User: What is the target?

Expert: It is a HicB family protein from Halomonas, or possibly one domain of it.

User: Where does the antibody Fv sit on it? Here are the sequences.

Target: MDIDFGGTVEGSDKVLTRFQMNEDTEEGLFQCIEIDVWVPDIDSLSERQRHTKQEALEMLRRAVTTLEQDLGE

Starting design: VH: QVQLQQSGTELVMPGASVKMSCKASGYTFTKYDMHWVKQRPGQGLEWIGSIYPRYGMTSHNEKFKGKATLTVDESSSTAYMQLSSLTSEDSAVYFCSRNYKIHRAMEYWGQGTSVTVSS VL: DIVLTQSPAILSVSPGERVSFSCRASQNIIVYIHWYQQRTNESPRLIIKYSNSLLSGIPSRFSGSGSGTDFTLSINSVESEDIADYYCQQEFTRSLTFGGGTKLELK

Structure prediction before any mutation:
Amino acid sequence: MDIDFGGTVEGSDKVLTRFQMNEDTEEGLFQCIEIDVWVPDIDSLSERQRHTKQEALEMLRRAVTTLEQDLGE
Amino acid sequence: QVQLQQSGTELVMPGASVKMSCKASGYTFTKYDMHWVKQRPGQGLEWIGSIYPRYGMTSHNEKFKGKATLTVDESSSTAYMQLSSLTSEDSAVYFCSRNYKIHRAMEYWGQGTSVTVSS
Amino acid sequence: DIVLTQSPAILSVSPGERVSFSCRASQNIIVYIHWYQQRTNESPRLIIKYSNSLLSGIPSRFSGSGSGTDFTLSINSVESEDIADYYCQQEFTRSLTFGGGTKLELK
Repeated sequence: MDIDFGGTVEGSDKVLTRFQMNEDTEEGLFQCIEIDVWVPDIDSLSERQRHTKQEALEMLRRAVTTLEQDLGE
Repeated sequence: QVQLQQSGTELVMPGASVKMSCKASGYTFTKYDMHWVKQRPGQGLEWIGSIYPRYGMTSHNEKFKGKATLTVDESSSTAYMQLSSLTSEDSAVYFCSRNYKIHRAMEYWGQGTSVTVSS
Repeated sequence: DIVLTQSPAILSVSPGERVSFSCRASQNIIVYIHWYQQRTNESPRLIIKYSNSLLSGIPSRFSGSGSGTDFTLSINSVESEDIADYYCQQEFTRSLTFGGGTKLELK
């Protein structure tokens, strides 16, 4: 699991961050999740990483809901 | 120290193929995309494609599909690009580069391989 | 494909002057743009990521700005070592593209 920071937009108090998680399937194939989210522009690196995880988690929860509805689950 | 060492200058005939190499050291080869970039003499940079070394998963600029074939050898930490059906348009310097962490910005660059397609 | 248009093609300045490089995207790419410096007979060097984030080891006279479609690279006091070609590159899509470049030269 990797997190790193991108840029900002003028007039925003947010910074773009990227969350990435790579995995191998049991068959040995590559899979990954890459999520770009906006987090508070806070000087603390650890707080920005924490916010990034929180925003990524909320987005993933929405994705689960969307997929379950599409699949009829 | 991250290093990308590219193979030497190629002088080739039109219609032939050429295969160049990019040997990586100083990092975990399978954790980063390897990009290939073309630069014709006195001209700008053009992205050819990239490969994720773990499974040889590739992405190509549409212009280079069928022209460039990207492969890797994990055991030697080496990426390869083969150019087929060479024409004078293929005469250029070709760079390999590694992305910056998890971003598609190119942080480390090889020294370039010069290809000249002559009559 | 996203087209990046850099202007002007050539910038001629005196040492110590401020210079700005323009990059315009054919669509909104938010801040998904990176800047490179390439000196004669050298490989490109990443200097700015995501419009305005300066890489470690790059002199503080370099800065970047912009979002959406219009982006600017600036050098607030040009030095002779800054003589190079400068390229922008986008990663808004997975089909990466570069701008055509701007050459910086001294008068």

Expert: It lies across a face made mostly of strands, with acidic D4, D24, E34 and D36, basic R18, and hydrophobic L16, F30 and W38. Numbering is sequential along each chain; binder residues are marked VH or VL, and unmarked residues are the target's. Every structure and outcome here is computed, with no laboratory measurement behind it.

User: The first round combines VH Y55S, VH I102F and VH H103S. The tyrosine hydrogen-bonds to D24 and touches L29 and F30, the isoleucine contacts D2, D4, R18 and Q20, and the histidine hydrogen-bonds to D4. Is predicted binding better or worse?

Expert: Worse. Both serines lose their hydrogen bonds, the phenylalanine no longer rests against D4, and the VH K101 salt bridge to D4 disappears. A weaker hold on both aspartates probably contributes.

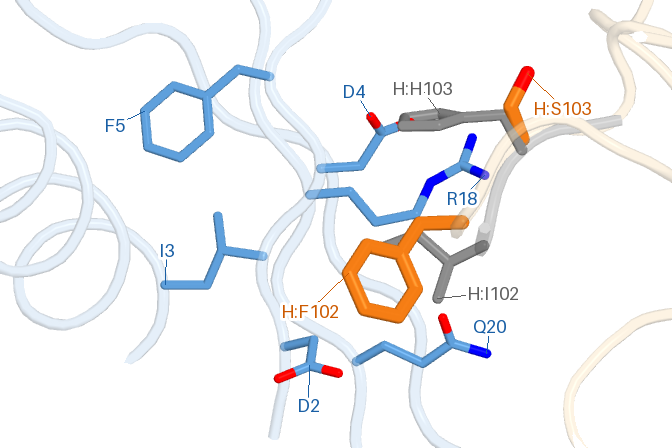
VH I102F and VH H103S near D4, R18 and Q20, with old side chains gray, new ones orange and target residues blue. The close-ups each come from a single predicted structure, whose polar contacts are dashed; the text follows the consensus of the predictions, so the two can differ.

User: Next come VH Y52L, VH Y55H and VH Y100F. The first two tyrosines flank F30, while the third grazes D4. Is this predicted to improve on the running best?

Expert: No, it is roughly equal, so the starting design stays. Both VH L52 and VH H55 contact F30, and the histidine hydrogen-bonds to D24 and the G28 backbone, apparently covering the tyrosine's role.

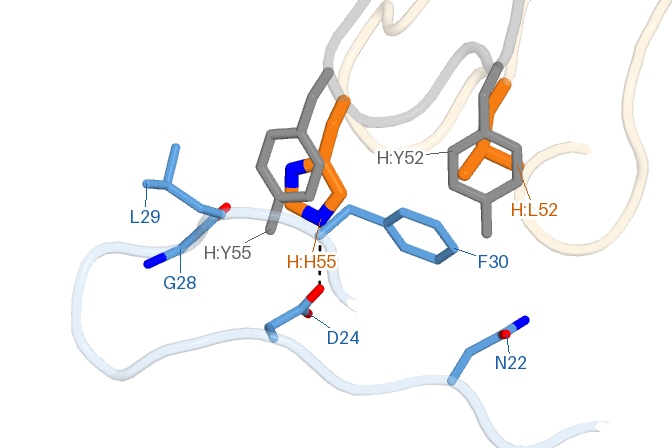
VH Y55H and VH Y52L near D24, G28 and F30.

User: Take VH Y52H, VH Y100H and VL Y32Q. The VH tyrosines meet F30 and, faintly, D4; the VL tyrosine lies against L16 and hydrogen-bonds to D36. Does the modelled binder attach better?

Expert: No, less well. VL Q32 keeps the D36 bond but leaves L16, and VH H52 makes no consistent contact. Reduced hydrophobic packing may be the cost.

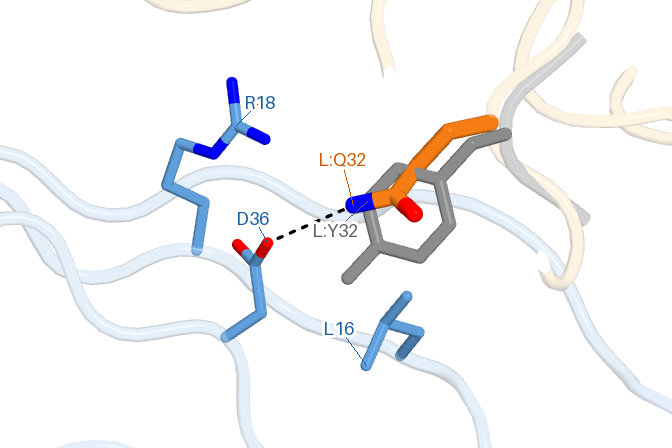
VL Y32Q near L16, R18 and D36.

User: What about VH R54S, VH Y55M and VH I102H? The arginine and tyrosine both hold D24, and the isoleucine sits by R18. Are they predicted to be beneficial?

Expert: No, detrimental. VH H102 adds a hydrogen bond to D2, but D24 loses both partners and F30 loses packing, which likely outweighs it.

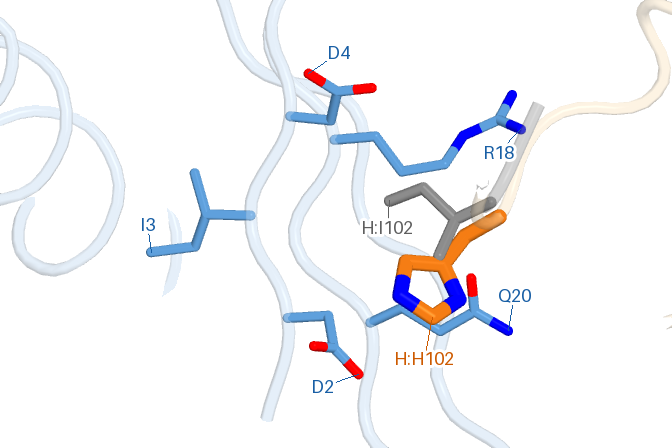
VH I102H near D2, R18 and Q20.

User: Now VH Y55S joins VL Y50F and VL E91Y. The VH tyrosine bonds to D24, while VL Y50 hydrogen-bonds to R18 and VL E91 forms a salt bridge with it. Does the modelled complex tighten or loosen?

Expert: It loosens greatly, leaving no reliable placement. Removing a hydroxyl and a negative charge around R18 is a plausible cause, though the VH mutation may share responsibility.

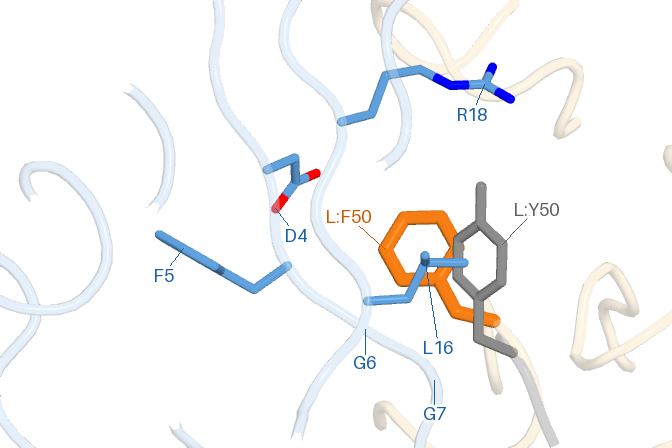
VL Y50F near G6, L16 and R18.

User: Consider VH Y55W, VL Y32K and VL K49R. The old residues hydrogen-bond to D24, D36 and the F5 backbone, respectively. Better or worse in the prediction?

Expert: Worse. The D24 and F5 bonds survive, and VL K32 forms a salt bridge with D36. However, it also brings positive charge close to R18, which may offset that attraction.

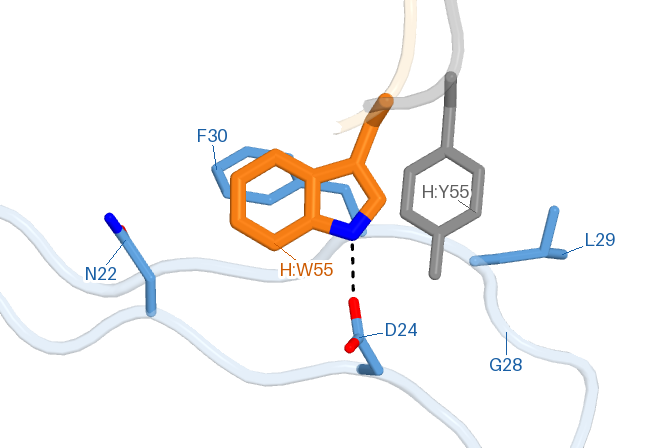
VH Y55W near D24, L29 and F30.

User: The next round pairs VL V31Y with VL N52G. The valine brushes T8, V9, L16 and W38, and the asparagine hydrogen-bonds to T8. Is that a predicted improvement?

Expert: No, a large step backward, with no dependable model of the complex. Tyrosine may be too bulky here and glycine may make the loop too flexible, but the effects cannot be separated.

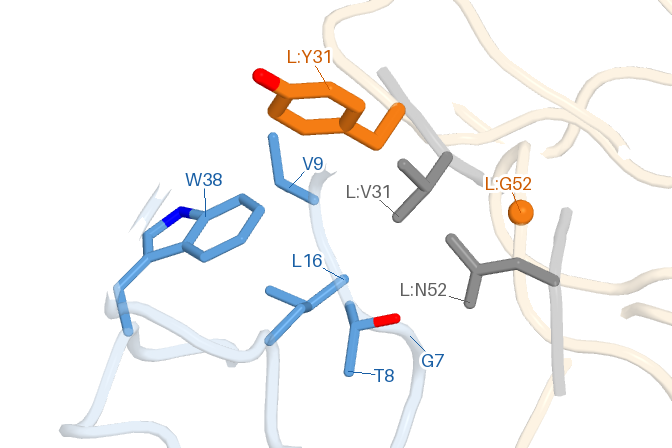
VL V31Y and VL N52G near T8, V9, L16 and W38.

User: VH Y55L and VL Y50L replace tyrosines that hydrogen-bond to D24 and R18, respectively. Is attachment expected to be better?

Expert: No, it is poorer. The leucines touch F30 and G6 but cannot make those side-chain bonds. New contacts appear, including a backbone bond to G7 and a VL K49 salt bridge to D4, yet seemingly fail to compensate.

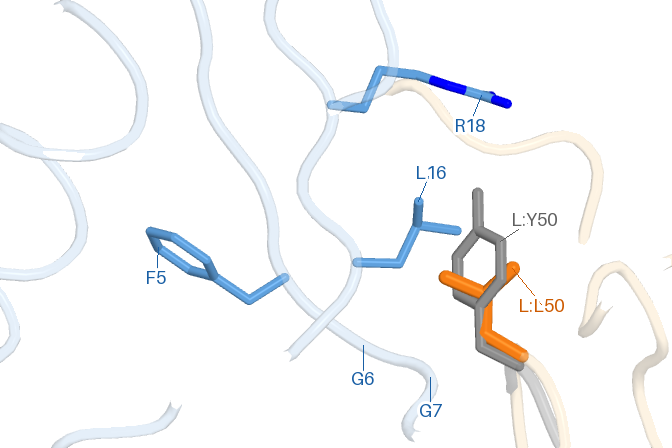
VL Y50L near G6, G7 and R18.

User: Then there are VH M57K, VH I102T and VL Y32F. The methionine touches F30, the isoleucine spans D2, D4, R18 and Q20, and the tyrosine bonds to D36. Do they benefit predicted binding?

Expert: No, they are strongly detrimental, and no trustworthy arrangement emerges. Phenylalanine lacks the hydroxyl for D36, and two hydrophobic contacts turn polar; any of these could matter.

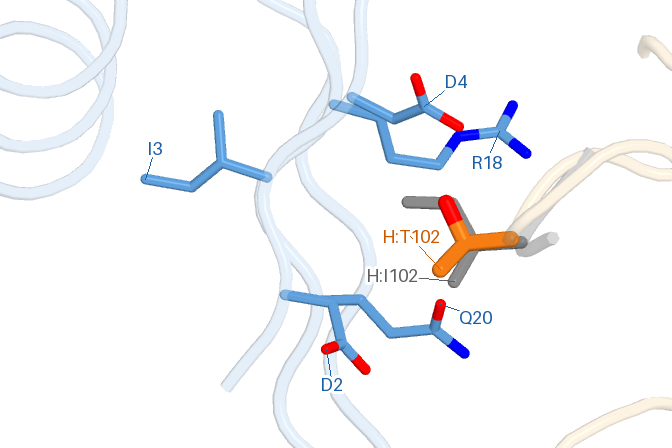
VH I102T near D4, R18 and Q20.

User: How about VH I102V, VL N52P and VL S53G? The isoleucine's backbone bonds to R18, the asparagine bonds to T8, and the serine skims G6. Is the modelled complex tighter or looser?

Expert: Neither; it is about the same. VH V102 keeps the backbone bond and contacts R18 and Q20. VL P52 rests against T8, while VL S51 gains a backbone bond there, perhaps replacing the asparagine's contribution.

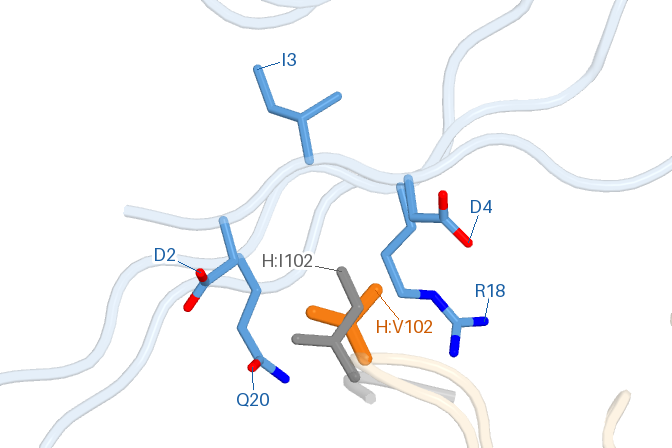
VH I102V near R18 and Q20.

User: VL V31G and VL Y32V alter neighbours, one lightly touching L16 and W38, the other engaging L16 and D36. Is predicted binding better or worse?

Expert: Far worse, with no credible bound structure. Shrinking both probably uncovers L16, and valine cannot hydrogen-bond to D36 through its side chain.

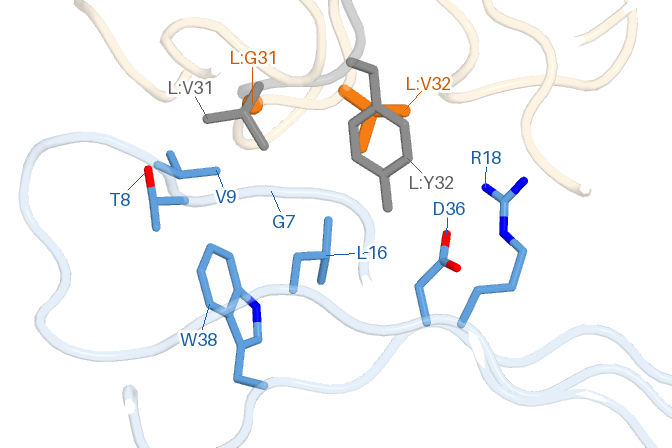
VL Y32V and VL V31G near L16, D36 and W38.

User: Take VH Y100L with VH I102T. The tyrosine hardly reaches D4, whereas the isoleucine lies against D4 and R18. Does the prediction show an improvement?

Expert: No, a step backward. VH T102 keeps the R18 backbone bond but loses packing on D4 and R18, and the VH K101 salt bridge goes. Since the similarly sized valine was tolerated in another combination, threonine's polarity may be unsuitable.

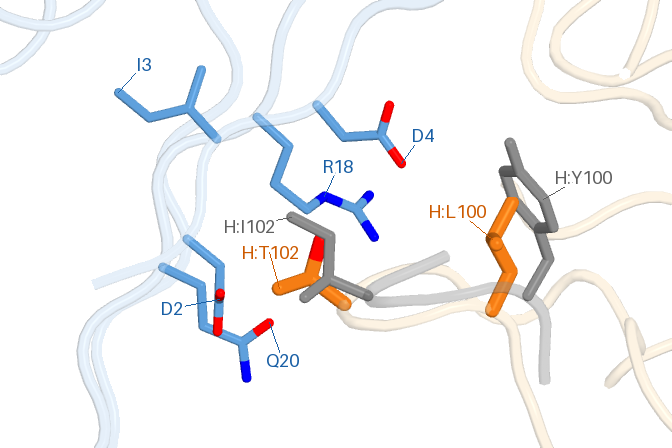
VH I102T and VH Y100L near D4 and R18.

User: Next are VH K101D, VL Y50R and VL N52V, replacing a salt bridge to D4 and hydrogen bonds to R18 and T8. Does the modelled binder attach better?

Expert: No, much less well, and its position becomes uncertain. Aspartate beside D4 and arginine beside R18 would both set like charges together, a likely source of repulsion.

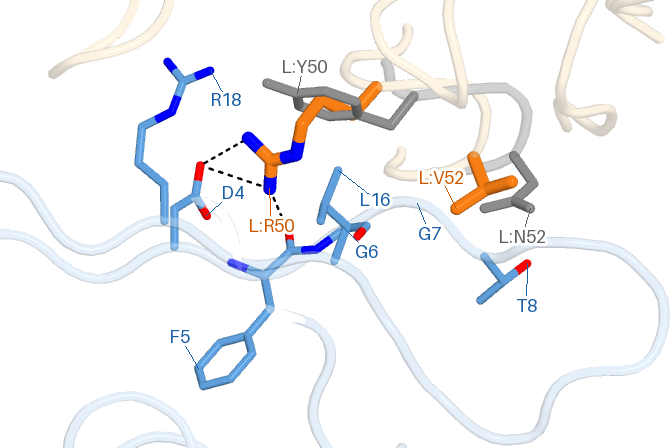
VL Y50R and VL N52V near T8, L16 and R18.

User: Now VL V31I and VL S53Q. The valine only brushes T8, V9, L16 and W38, and the serine scarcely meets G6. Are these predicted to be beneficial?

Expert: Yes, and both carry forward into a new running best. VL I31 packs against G7, T8, L16 and W38, while VL Q53 reaches F5 and G7. Modestly longer side chains seem to fill gaps, though neither earns the credit alone.

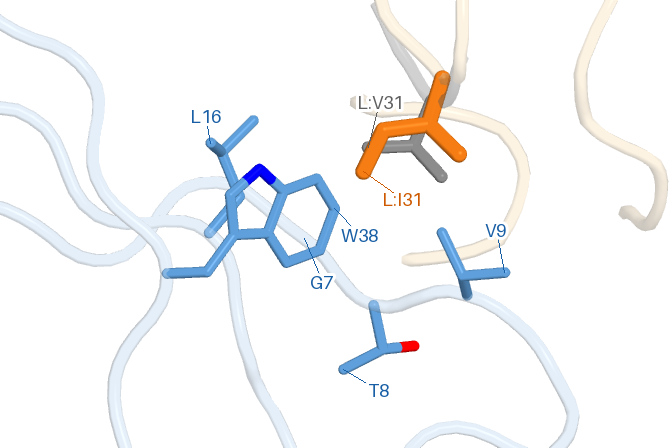
VL V31I near G7, T8, L16 and W38.

User: On that design come VH Y52K, VH M57H and VL N52S. Both VH residues contact F30, and the asparagine hydrogen-bonds to T8. Does the modelled complex tighten or loosen?

Expert: It tightens, and all three are kept. VH K52 and VH H57 still contact F30, while VL S52 only grazes T8. VH Y55 shifts from G28 and L29 toward N22 and E23, and VH I102 gains I3. Better seating may help, but the contacts do not clearly explain the gain.

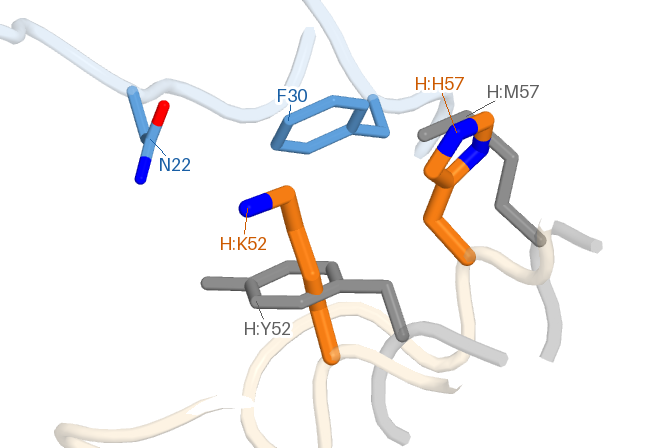
VH Y52K and VH M57H near N22 and F30.

User: Which design is best overall?

Expert: That last one, with VH Y52K, VH M57H, VL V31I, VL N52S and VL S53Q. Its interface is confidently modelled, and it is predicted to bind far better than the start.

Final design: VH: QVQLQQSGTELVMPGASVKMSCKASGYTFTKYDMHWVKQRPGQGLEWIGSIKPRYGHTSHNEKFKGKATLTVDESSSTAYMQLSSLTSEDSAVYFCSRNYKIHRAMEYWGQGTSVTVSS VL: DIVLTQSPAILSVSPGERVSFSCRASQNIIIYIHWYQQRTNESPRLIIKYSSQLLSGIPSRFSGSGSGTDFTLSINSVESEDIADYYCQQEFTRSLTFGGGTKLELK

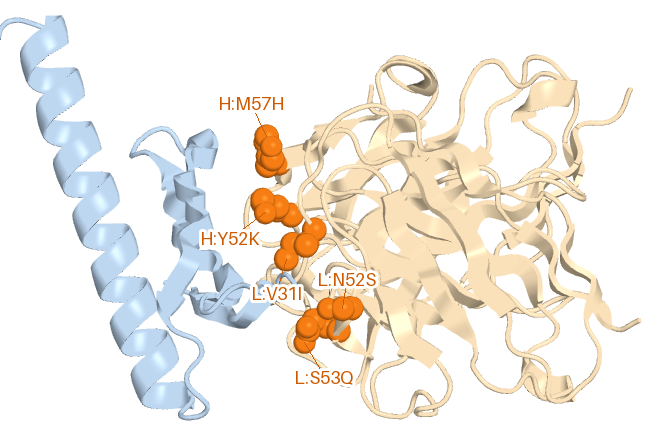
The whole final complex, with the target pale blue, the binder pale orange and side chains differing from the start as orange spheres.

User: What does this target want from a binder?

Expert: The predictions favor matched charges: VH K101 at D4, VH R54 at D24, VH R104 at E34 and VL E91 at R18. They favor rings that can also hydrogen-bond, namely VL Y32 at D36, VL Y50 at R18 and VH H103 at D4, with tyrosine or histidine at VH 55 beside D24 and F30.

Branched hydrophobic side chains suit VH 102, over R18 and Q20, and VL 31, where isoleucine covers L16. Glutamine at VL 53 reaches F5 through T8. VH 52, VH 57 and VL 52 allow more variety.

The predictions disfavor added positive charge near R18, negative charge near D4, removing the VL tyrosine hydroxyls, and very small or bulky residues at VL 31. Because mutations always came in groups, each single-position preference remains an inference.